# Fitting a minibinder to an Endozoicomonas Hpt domain

A binder for this site has to cover a mostly helical surface where nonpolar side chains and glycines lie close to charges of both signs. Which side chains suit such mixed chemistry? The target is an Hpt domain-containing protein from Endozoicomonas, and the binder is an 82-residue minibinder.

Target sequence: MLNLENLNQVVDGDETLLEELLSTFFQSTREDILNLKTAVNNHQNALIVSFAHRIKGGAAIVGADQLASLAGDLEYSGQQIESERYEPLFLKLHDSFKSIEAHYPNL

Starting binder: MKKELREKVEKVLKKAQKTYLQWYLAKKRGDPSSKNYDEPIEKYIKEVKEALELAENEENKDEEIIKALKILLDLLENVGNV

Predicted complex (target, then binder):
Amino acid sequence: MLNLENLNQVVDGDETLLEELLSTFFQSTREDILNLKTAVNNHQNALIVSFAHRIKGGAAIVGADQLASLAGDLEYSGQQIESERYEPLFLKLHDSFKSIEAHYPNL
Amino acid sequence: MKKELREKVEKVLKKAQKTYLQWYLAKKRGDPSSKNYDEPIEKYIKEVKEALELAENEENKDEEIIKALKILLDLLENVGNV
């Protein structure tokens, strides 16, 4: 779920900026998840780190705390080359994002 | 955390977060103006590190603001990966 409390304070009532950030988050994260899935399947450690970090950044902006935490775990796993953790973490990360998407069907 | 310190830390956090948000939008849209944020980002890395040190040295720590500062610092220091 999204905790928009902090984002709303930072955008300070600018509804256009809020909509742009949310739209950018969903679009960018869909792309990053596809690339991350490929990197996980091919055990491309550096790409796992890169795409997980991108997802973490977007998740932090919109207050997707569980997604950010899972992305951080996968980023760390890629840095440590803990390949046995890649697929389980990715599946949890993907499920977390799908749960968020379900609450924002027009984004 | 002392009221005066909290106000200082929250001001740094809010300003640095807004800078990161504006950079994030420009970067993800392919807007070359994203490079205009290089200097402000370097400045806020320094300010966020200072705020984090002050917050971590307080007797009655605010763990939520410390967590927010750590997350933001990680993002600011790794903008090349976003």

All structures and outcomes here come from computation, not from experiment. Each variant carries substitutions in the binder and is compared with its parent, the best design up to that point.

## V82D

The binder's terminal Val82 only grazes target His53 and Arg54. What does an aspartate do there?

It is computed to be strongly favorable and is carried forward. Asp82 rests against target Arg54 and forms a salt bridge with it. Complementary charge probably explains the gain, although binder Lys28 loses its polar links to target Ser28 and Asp32.

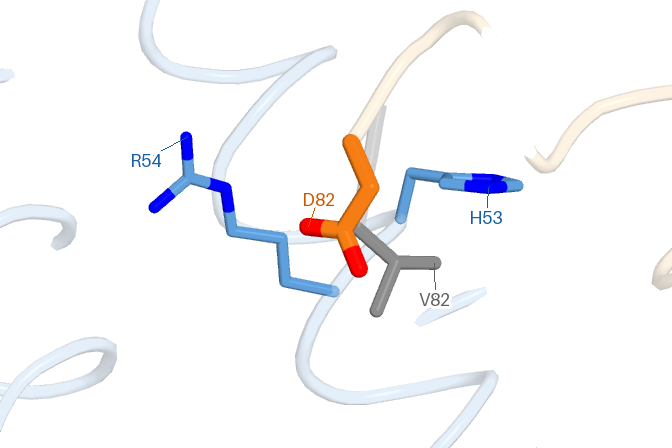
V82D, with the old side chain in gray, the new one in orange, and target His53 and Arg54 in blue. The close-ups each come from a single predicted structure, whose polar contacts are dashed; the text goes by what most predictions agree on, which may be fewer bonds.

## K28L, R29H, D74Y and L75N

Binder Lys28 lies against target Thr24 and Ser28, while binder Arg29 and Asp74 pair with target Glu20 and Lys56. Binder Leu75 skims target Gly57 and Ala60. How does replacing all four turn out?

The variant is far less likely to bind, by the model, and has no reliable placement. Lost salt bridges may contribute, but no substitution can be singled out.

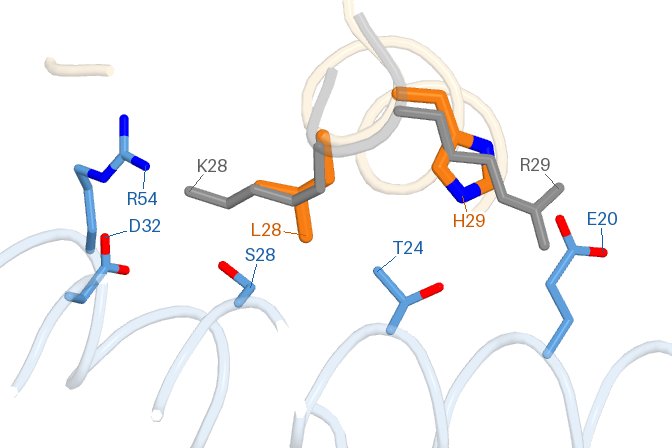
K28L and R29H with target Glu20, Thr24, Ser28, Asp32 and Arg54.

## Y20R

Tyr20, in the binder's first helix, leans on target Ile61. Can arginine take its place?

The change is predicted to be very harmful, leaving the binding geometry uncertain. A charged group is probably a poor neighbor for the nonpolar isoleucine.

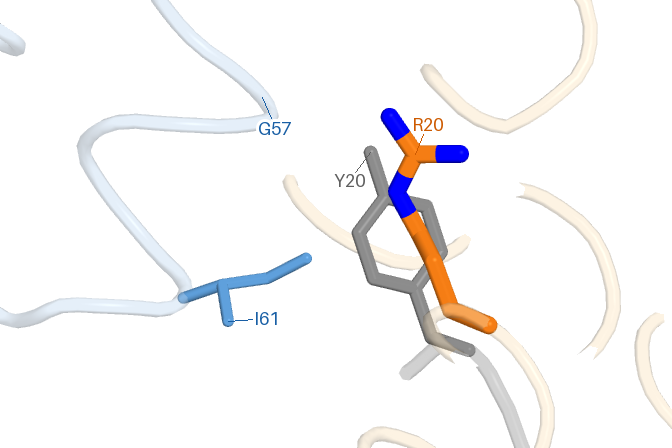
Y20R laid onto the parent's pose, with target Gly57 and Ile61.

## Y24A

One turn along, binder Tyr24 covers target Gly58 and Ile61. What follows from trimming it to alanine?

This is computed to be highly unfavorable, and no convincing complex emerges. Glycine leaves room on a helix surface that a ring can plausibly fill and a methyl group cannot.

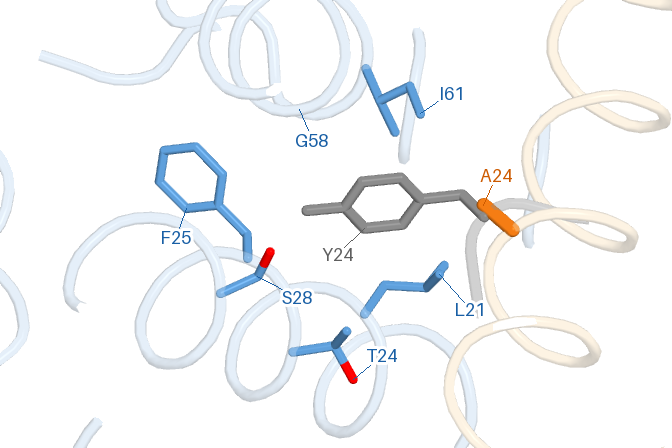
Y24A with target Leu21, Thr24, Phe25, Gly58 and Ile61.

## L75W

Leu75, in the binder's third helix, scarcely reaches target Gly57 and Ala60. How does the larger tryptophan fare?

By the model, it makes binding less likely. Trp75 meets target Ala60, but binder Lys18 and Asp82 lose contact with target Val10 and Arg54, respectively. The bulky ring may shift the binder's seating.

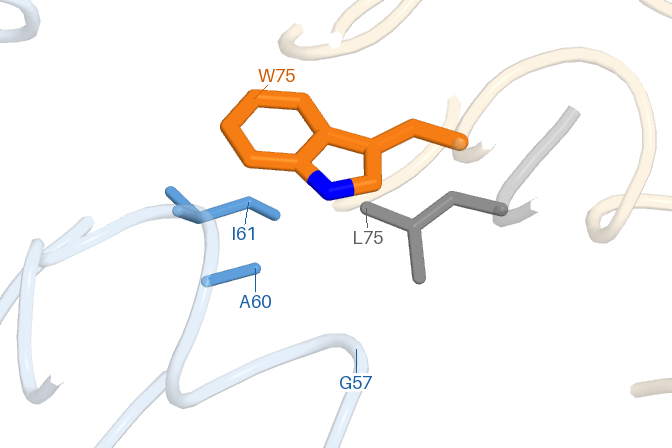
L75W with target Gly57, Ala60 and Ile61.

## Q17F

Gln17, in the binder's first helix, touches target Val10. Does phenylalanine suit that spot?

The substitution is predicted to be harmful. Phe17 reaches target Asn6, Leu7, Val10 and Ile61, yet binder Tyr24 comes away from target Gly58. The local gain may cost a better fit elsewhere.

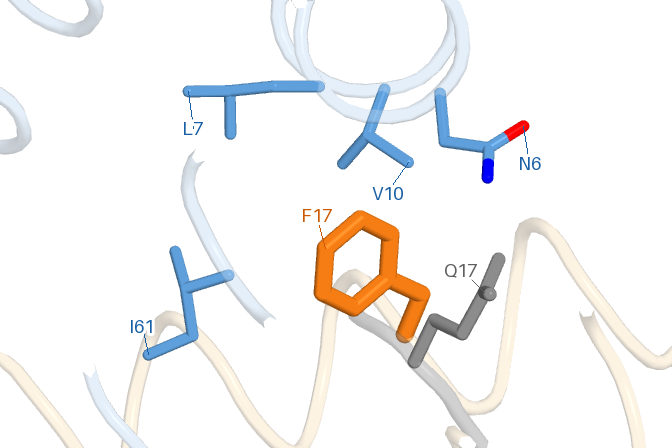
Q17F with target Asn6, Leu7, Val10 and Ile61.

## L25I

Binder Leu25, also in the first helix, sits against target Glu20 and Thr24. Does moving its branch point matter?

Isoleucine is computed to be favorable and joins the parent. It contacts target Glu20 and Leu21, while binder Tyr24 gains target Leu21 and Phe25, and binder Arg29 hydrogen-bonds to target Thr24. The new shape seems to let its neighbors settle closer.

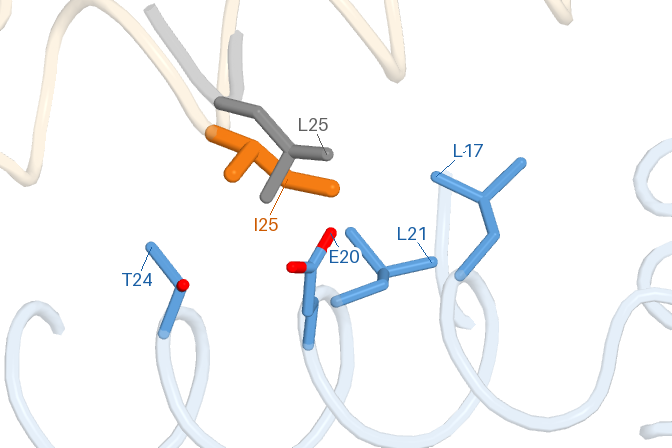
L25I with target Leu17, Glu20, Leu21 and Thr24.

## Y24K

Binder Tyr24 now nestles among target Leu21, Thr24, Phe25 and Gly58. Can lysine's long chain do the same job?

Binding becomes much less likely, by the model, with no dependable arrangement of the partners. Lysine lacks a flat ring and would presumably bring charge into a largely nonpolar hollow.

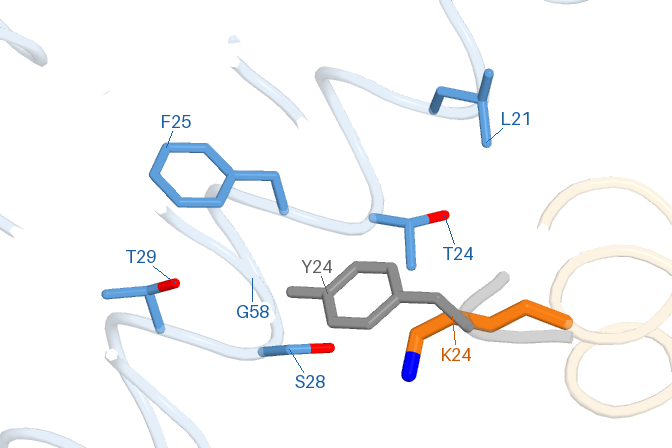
Y24K with target Leu21, Thr24, Phe25 and Gly58.

## K18M, Y24A, K28Q and R29I

Along the binder's first helix, Lys18 touches target Val10, Tyr24 fills its hollow, Lys28 meets target Thr24 and Ser28, and Arg29 pairs with target Glu20. What happens when they change together?

The set is predicted to be very harmful, and its contacts cannot be assigned with confidence. Y24A, damaging alone in an earlier parent, could be sufficient explanation.

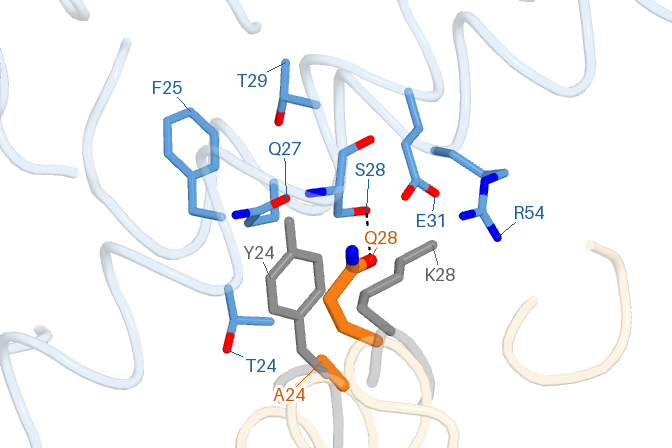
Y24A and K28Q with target Thr24, Phe25, Ser28 and Arg54.

## Y20I, L21F, R29T and N78D

Binder Tyr20 and Leu21 share target Ile61, and the leucine also touches target Leu17 and Leu21. Binder Arg29 pairs with target Glu20, and binder Asn78 meets target His53. How does this combination do?

It is computed to be strongly unfavorable, with no trustworthy pose. Crowding by phenylalanine or removal of the salt bridge could be responsible, but the effects are not separable.

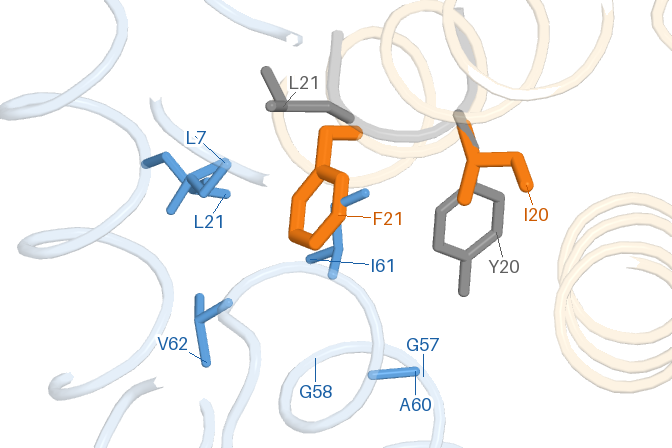
L21F and Y20I laid onto the parent's pose, with target Leu7, Leu21, Gly57 and Ile61.

## N78D

Asn78, in the binder's third helix, rests on target His53. What does aspartate do on its own?

It is predicted to be harmless but no improvement, so the parent stays. Asp78 adds a hydrogen bond to target His53, while binder Asp74 and Asp82 lose their salt bridges, perhaps an even trade.

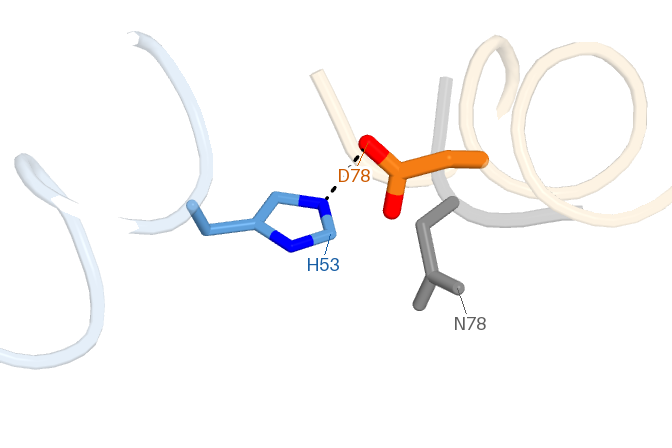
N78D with target His53.

## L21E

Binder Leu21 lies among target Leu17, Leu21 and Ile61. Is the similarly sized glutamate interchangeable with it?

This variant is far less likely to bind, by the model. Glu21 still touches target Leu21 and Ile61, but loses target Leu17. Stripping water from a carboxylate in such oily surroundings is probably costly.

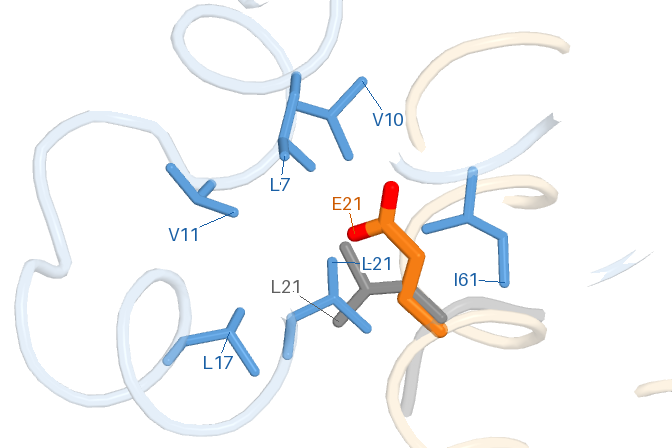
L21E with target Val10, Leu17, Leu21 and Ile61.

## Y24T

Binder Tyr24 contacts target Leu21, Thr24, Phe25 and Gly58. What about threonine, which also carries a hydroxyl?

The exchange is computed to be highly unfavorable and yields no clear binding mode. Together with alanine and lysine, it suggests that the large aromatic ring is what matters.

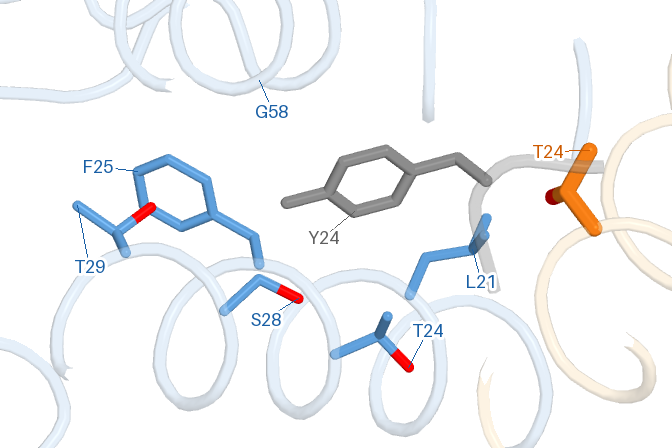
Y24T with target Leu21, Thr24, Phe25 and Gly58.

## K28R

Binder Lys28 touches target Thr24 and Ser28, near the like charge of target Arg54. How does arginine compare?

It is predicted to be helpful and is kept. Arg28 retains those contacts and also lies against target Arg54. Flat guanidinium groups can stack despite their shared charge, which may account for the gain.

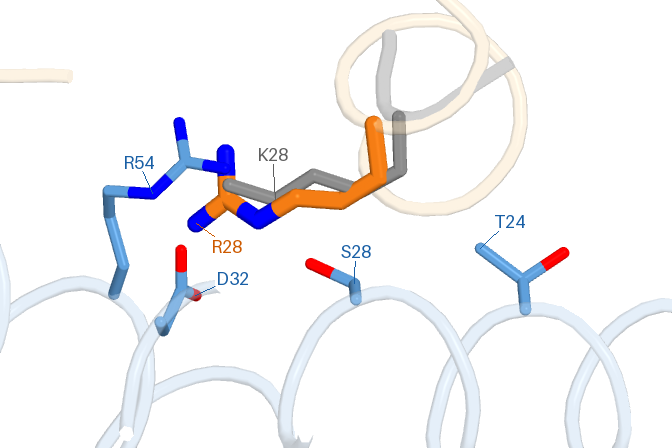
K28R with target Thr24, Ser28, Asp32 and Arg54.

## Y20M, L21A, A68E and N78G

Binder Tyr20 touches target Ile61, and binder Leu21 touches target Leu17, Leu21 and Ile61. In the binder's third helix, Asn78 meets target His53, while Ala68 has no lasting contact. What comes of changing all four?

The variant is more likely to bind, by the model, and becomes the parent. Met20 keeps target Ile61, Ala21 keeps only target Leu21, Gly78 preserves a backbone hydrogen bond to target His53, and Glu68 stays unengaged.

Elsewhere, binder Lys18 trades target Val10 for a salt bridge with target Asp12, and binder Gln22 and Leu75 reach target Leu17 and Ile61. Smaller side chains may allow the helices to reseat, though the credit belongs to the whole set.

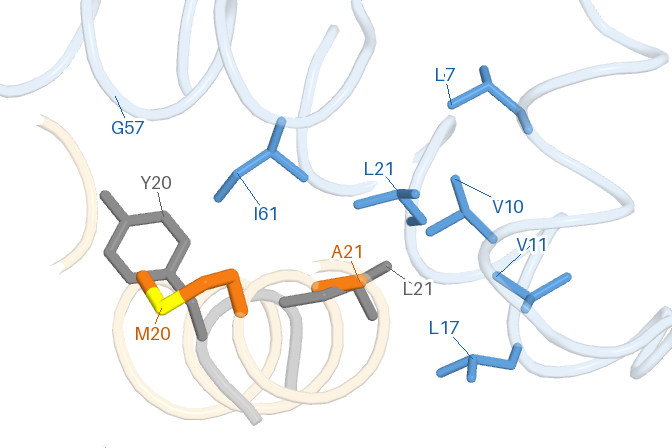
L21A and Y20M with target Val10, Leu17, Leu21 and Ile61.

## R28E, I71M, D74Q and D82L

Binder Arg28 contacts target Thr24, Ser28 and Arg54, and binder Ile71 brushes target Ala60. Binder Asp74 pairs with target Lys56, while binder Asp82 now rests on target His53. What does redistributing the charges do?

The combination is predicted to be very harmful. Glu28 forms a salt bridge with target Arg54 and a hydrogen bond with target Ser28, but Met71 and Gln74 hold no stable contact, and Leu82 hardly reaches target His53. Losing the salt bridges to target Lys56 and Asp12 may outweigh the new pair.

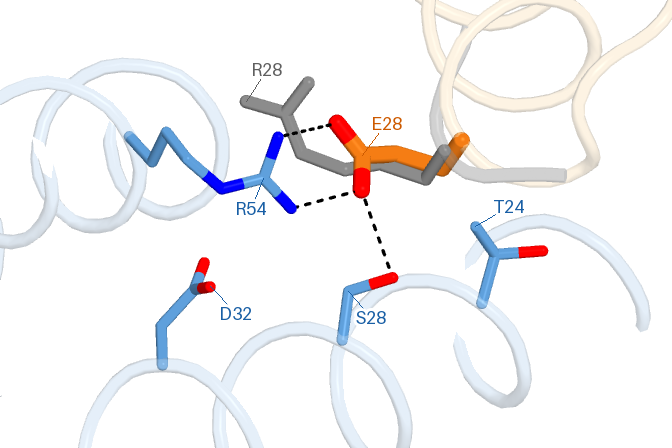
R28E with target Thr24, Ser28, Asp32 and Arg54.

## K2R, Q17F, M20Y and N57A

Binder Gln17 and Met20 touch target Val10 and Ile61, respectively, while binder Lys2 and Asn57 make no regular contact. How do two aromatic rings and two outlying substitutions fare?

Together they are computed to be unfavorable. Phe17 reaches target Val10, Ala60 and Ile61, Tyr20 covers target Gly57 and Ile61, and the outlying positions remain unengaged. Binder Lys18 loses its salt bridge and binder Gln22 leaves target Leu17, so the rings may disturb the wider fit, as Q17F alone appears to.

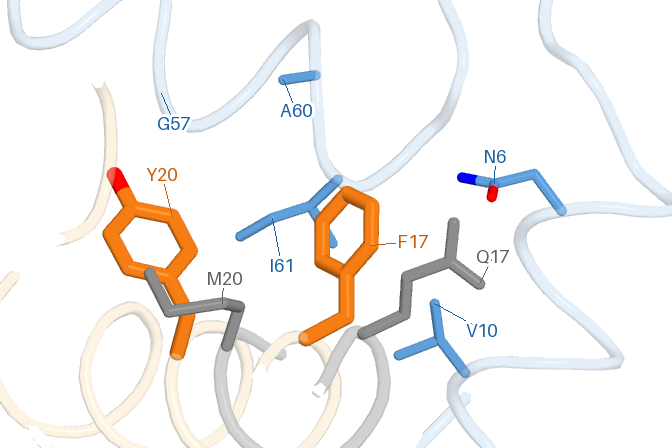
Q17F and M20Y with target Val10, Gly57, Ala60 and Ile61.

## E58D

Binder Glu58 sits in a loop without any persistent target contact. Does shortening it make a difference?

The substitution is predicted to be neutral and is not kept. Asp58 retains the charge and likewise stays off the target, which probably explains the result.

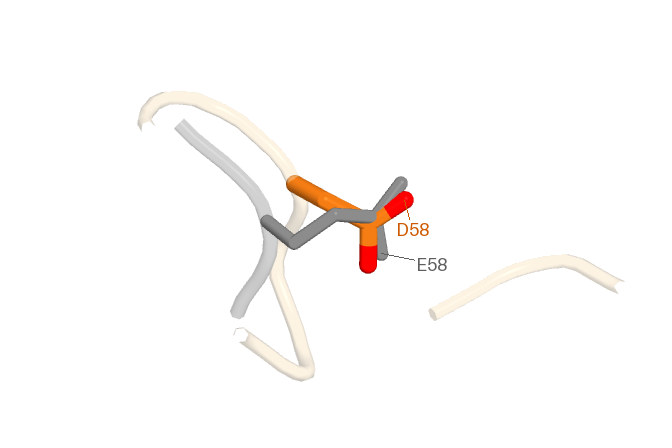
E58D, with no target residue close enough to be drawn.

## What this target wants from a binder

The best design carries Y20M, L21A, L25I, K28R, A68E, N78G and V82D. By the model, it is far more likely to bind than the starting binder, and its interface is predicted with confidence.

Final sequence: MKKELREKVEKVLKKAQKTMAQWYIAKRRGDPSSKNYDEPIEKYIKEVKEALELAENEENKDEEIIKELKILLDLLEGVGND

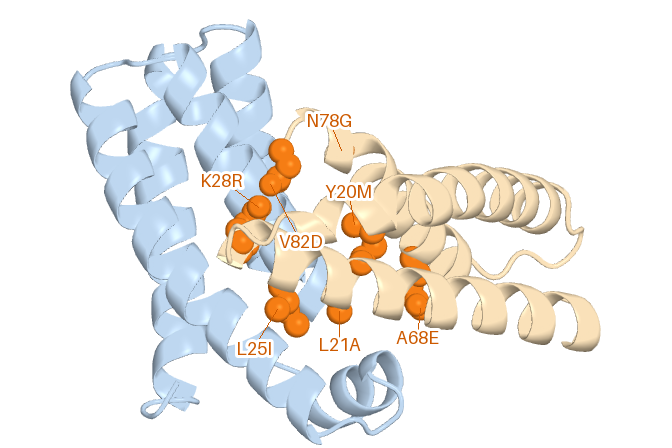
The final complex, with the target in pale blue, the binder in pale orange, and side chains that differ from the start as orange spheres.

The predictions favor a nonpolar center on the binder's first helix. Tyr24 supplies a ring against target Leu21, Thr24, Phe25, Gly58 and Ile61. Around it, the binder does best with isoleucine at 25 and uncharged residues at 20 and 21, where methionine and alanine succeed as part of a set.

At the edges, the predictions favor arginine at binder position 28, beside target Arg54, and aspartate at 82, which ends up against target His53 without its earlier salt bridge. Binder Lys18, Arg29 and Asp74 pair with target Asp12, Glu20 and Lys56, though none is tested alone. Binder position 78 can hold target His53 through its backbone.

The predictions argue against removing the ring at binder position 24, placing arginine at 20 or glutamate at 21, and adding aromatic bulk at 17 or 75. A new contact appears worthwhile only when the interface as a whole still fits.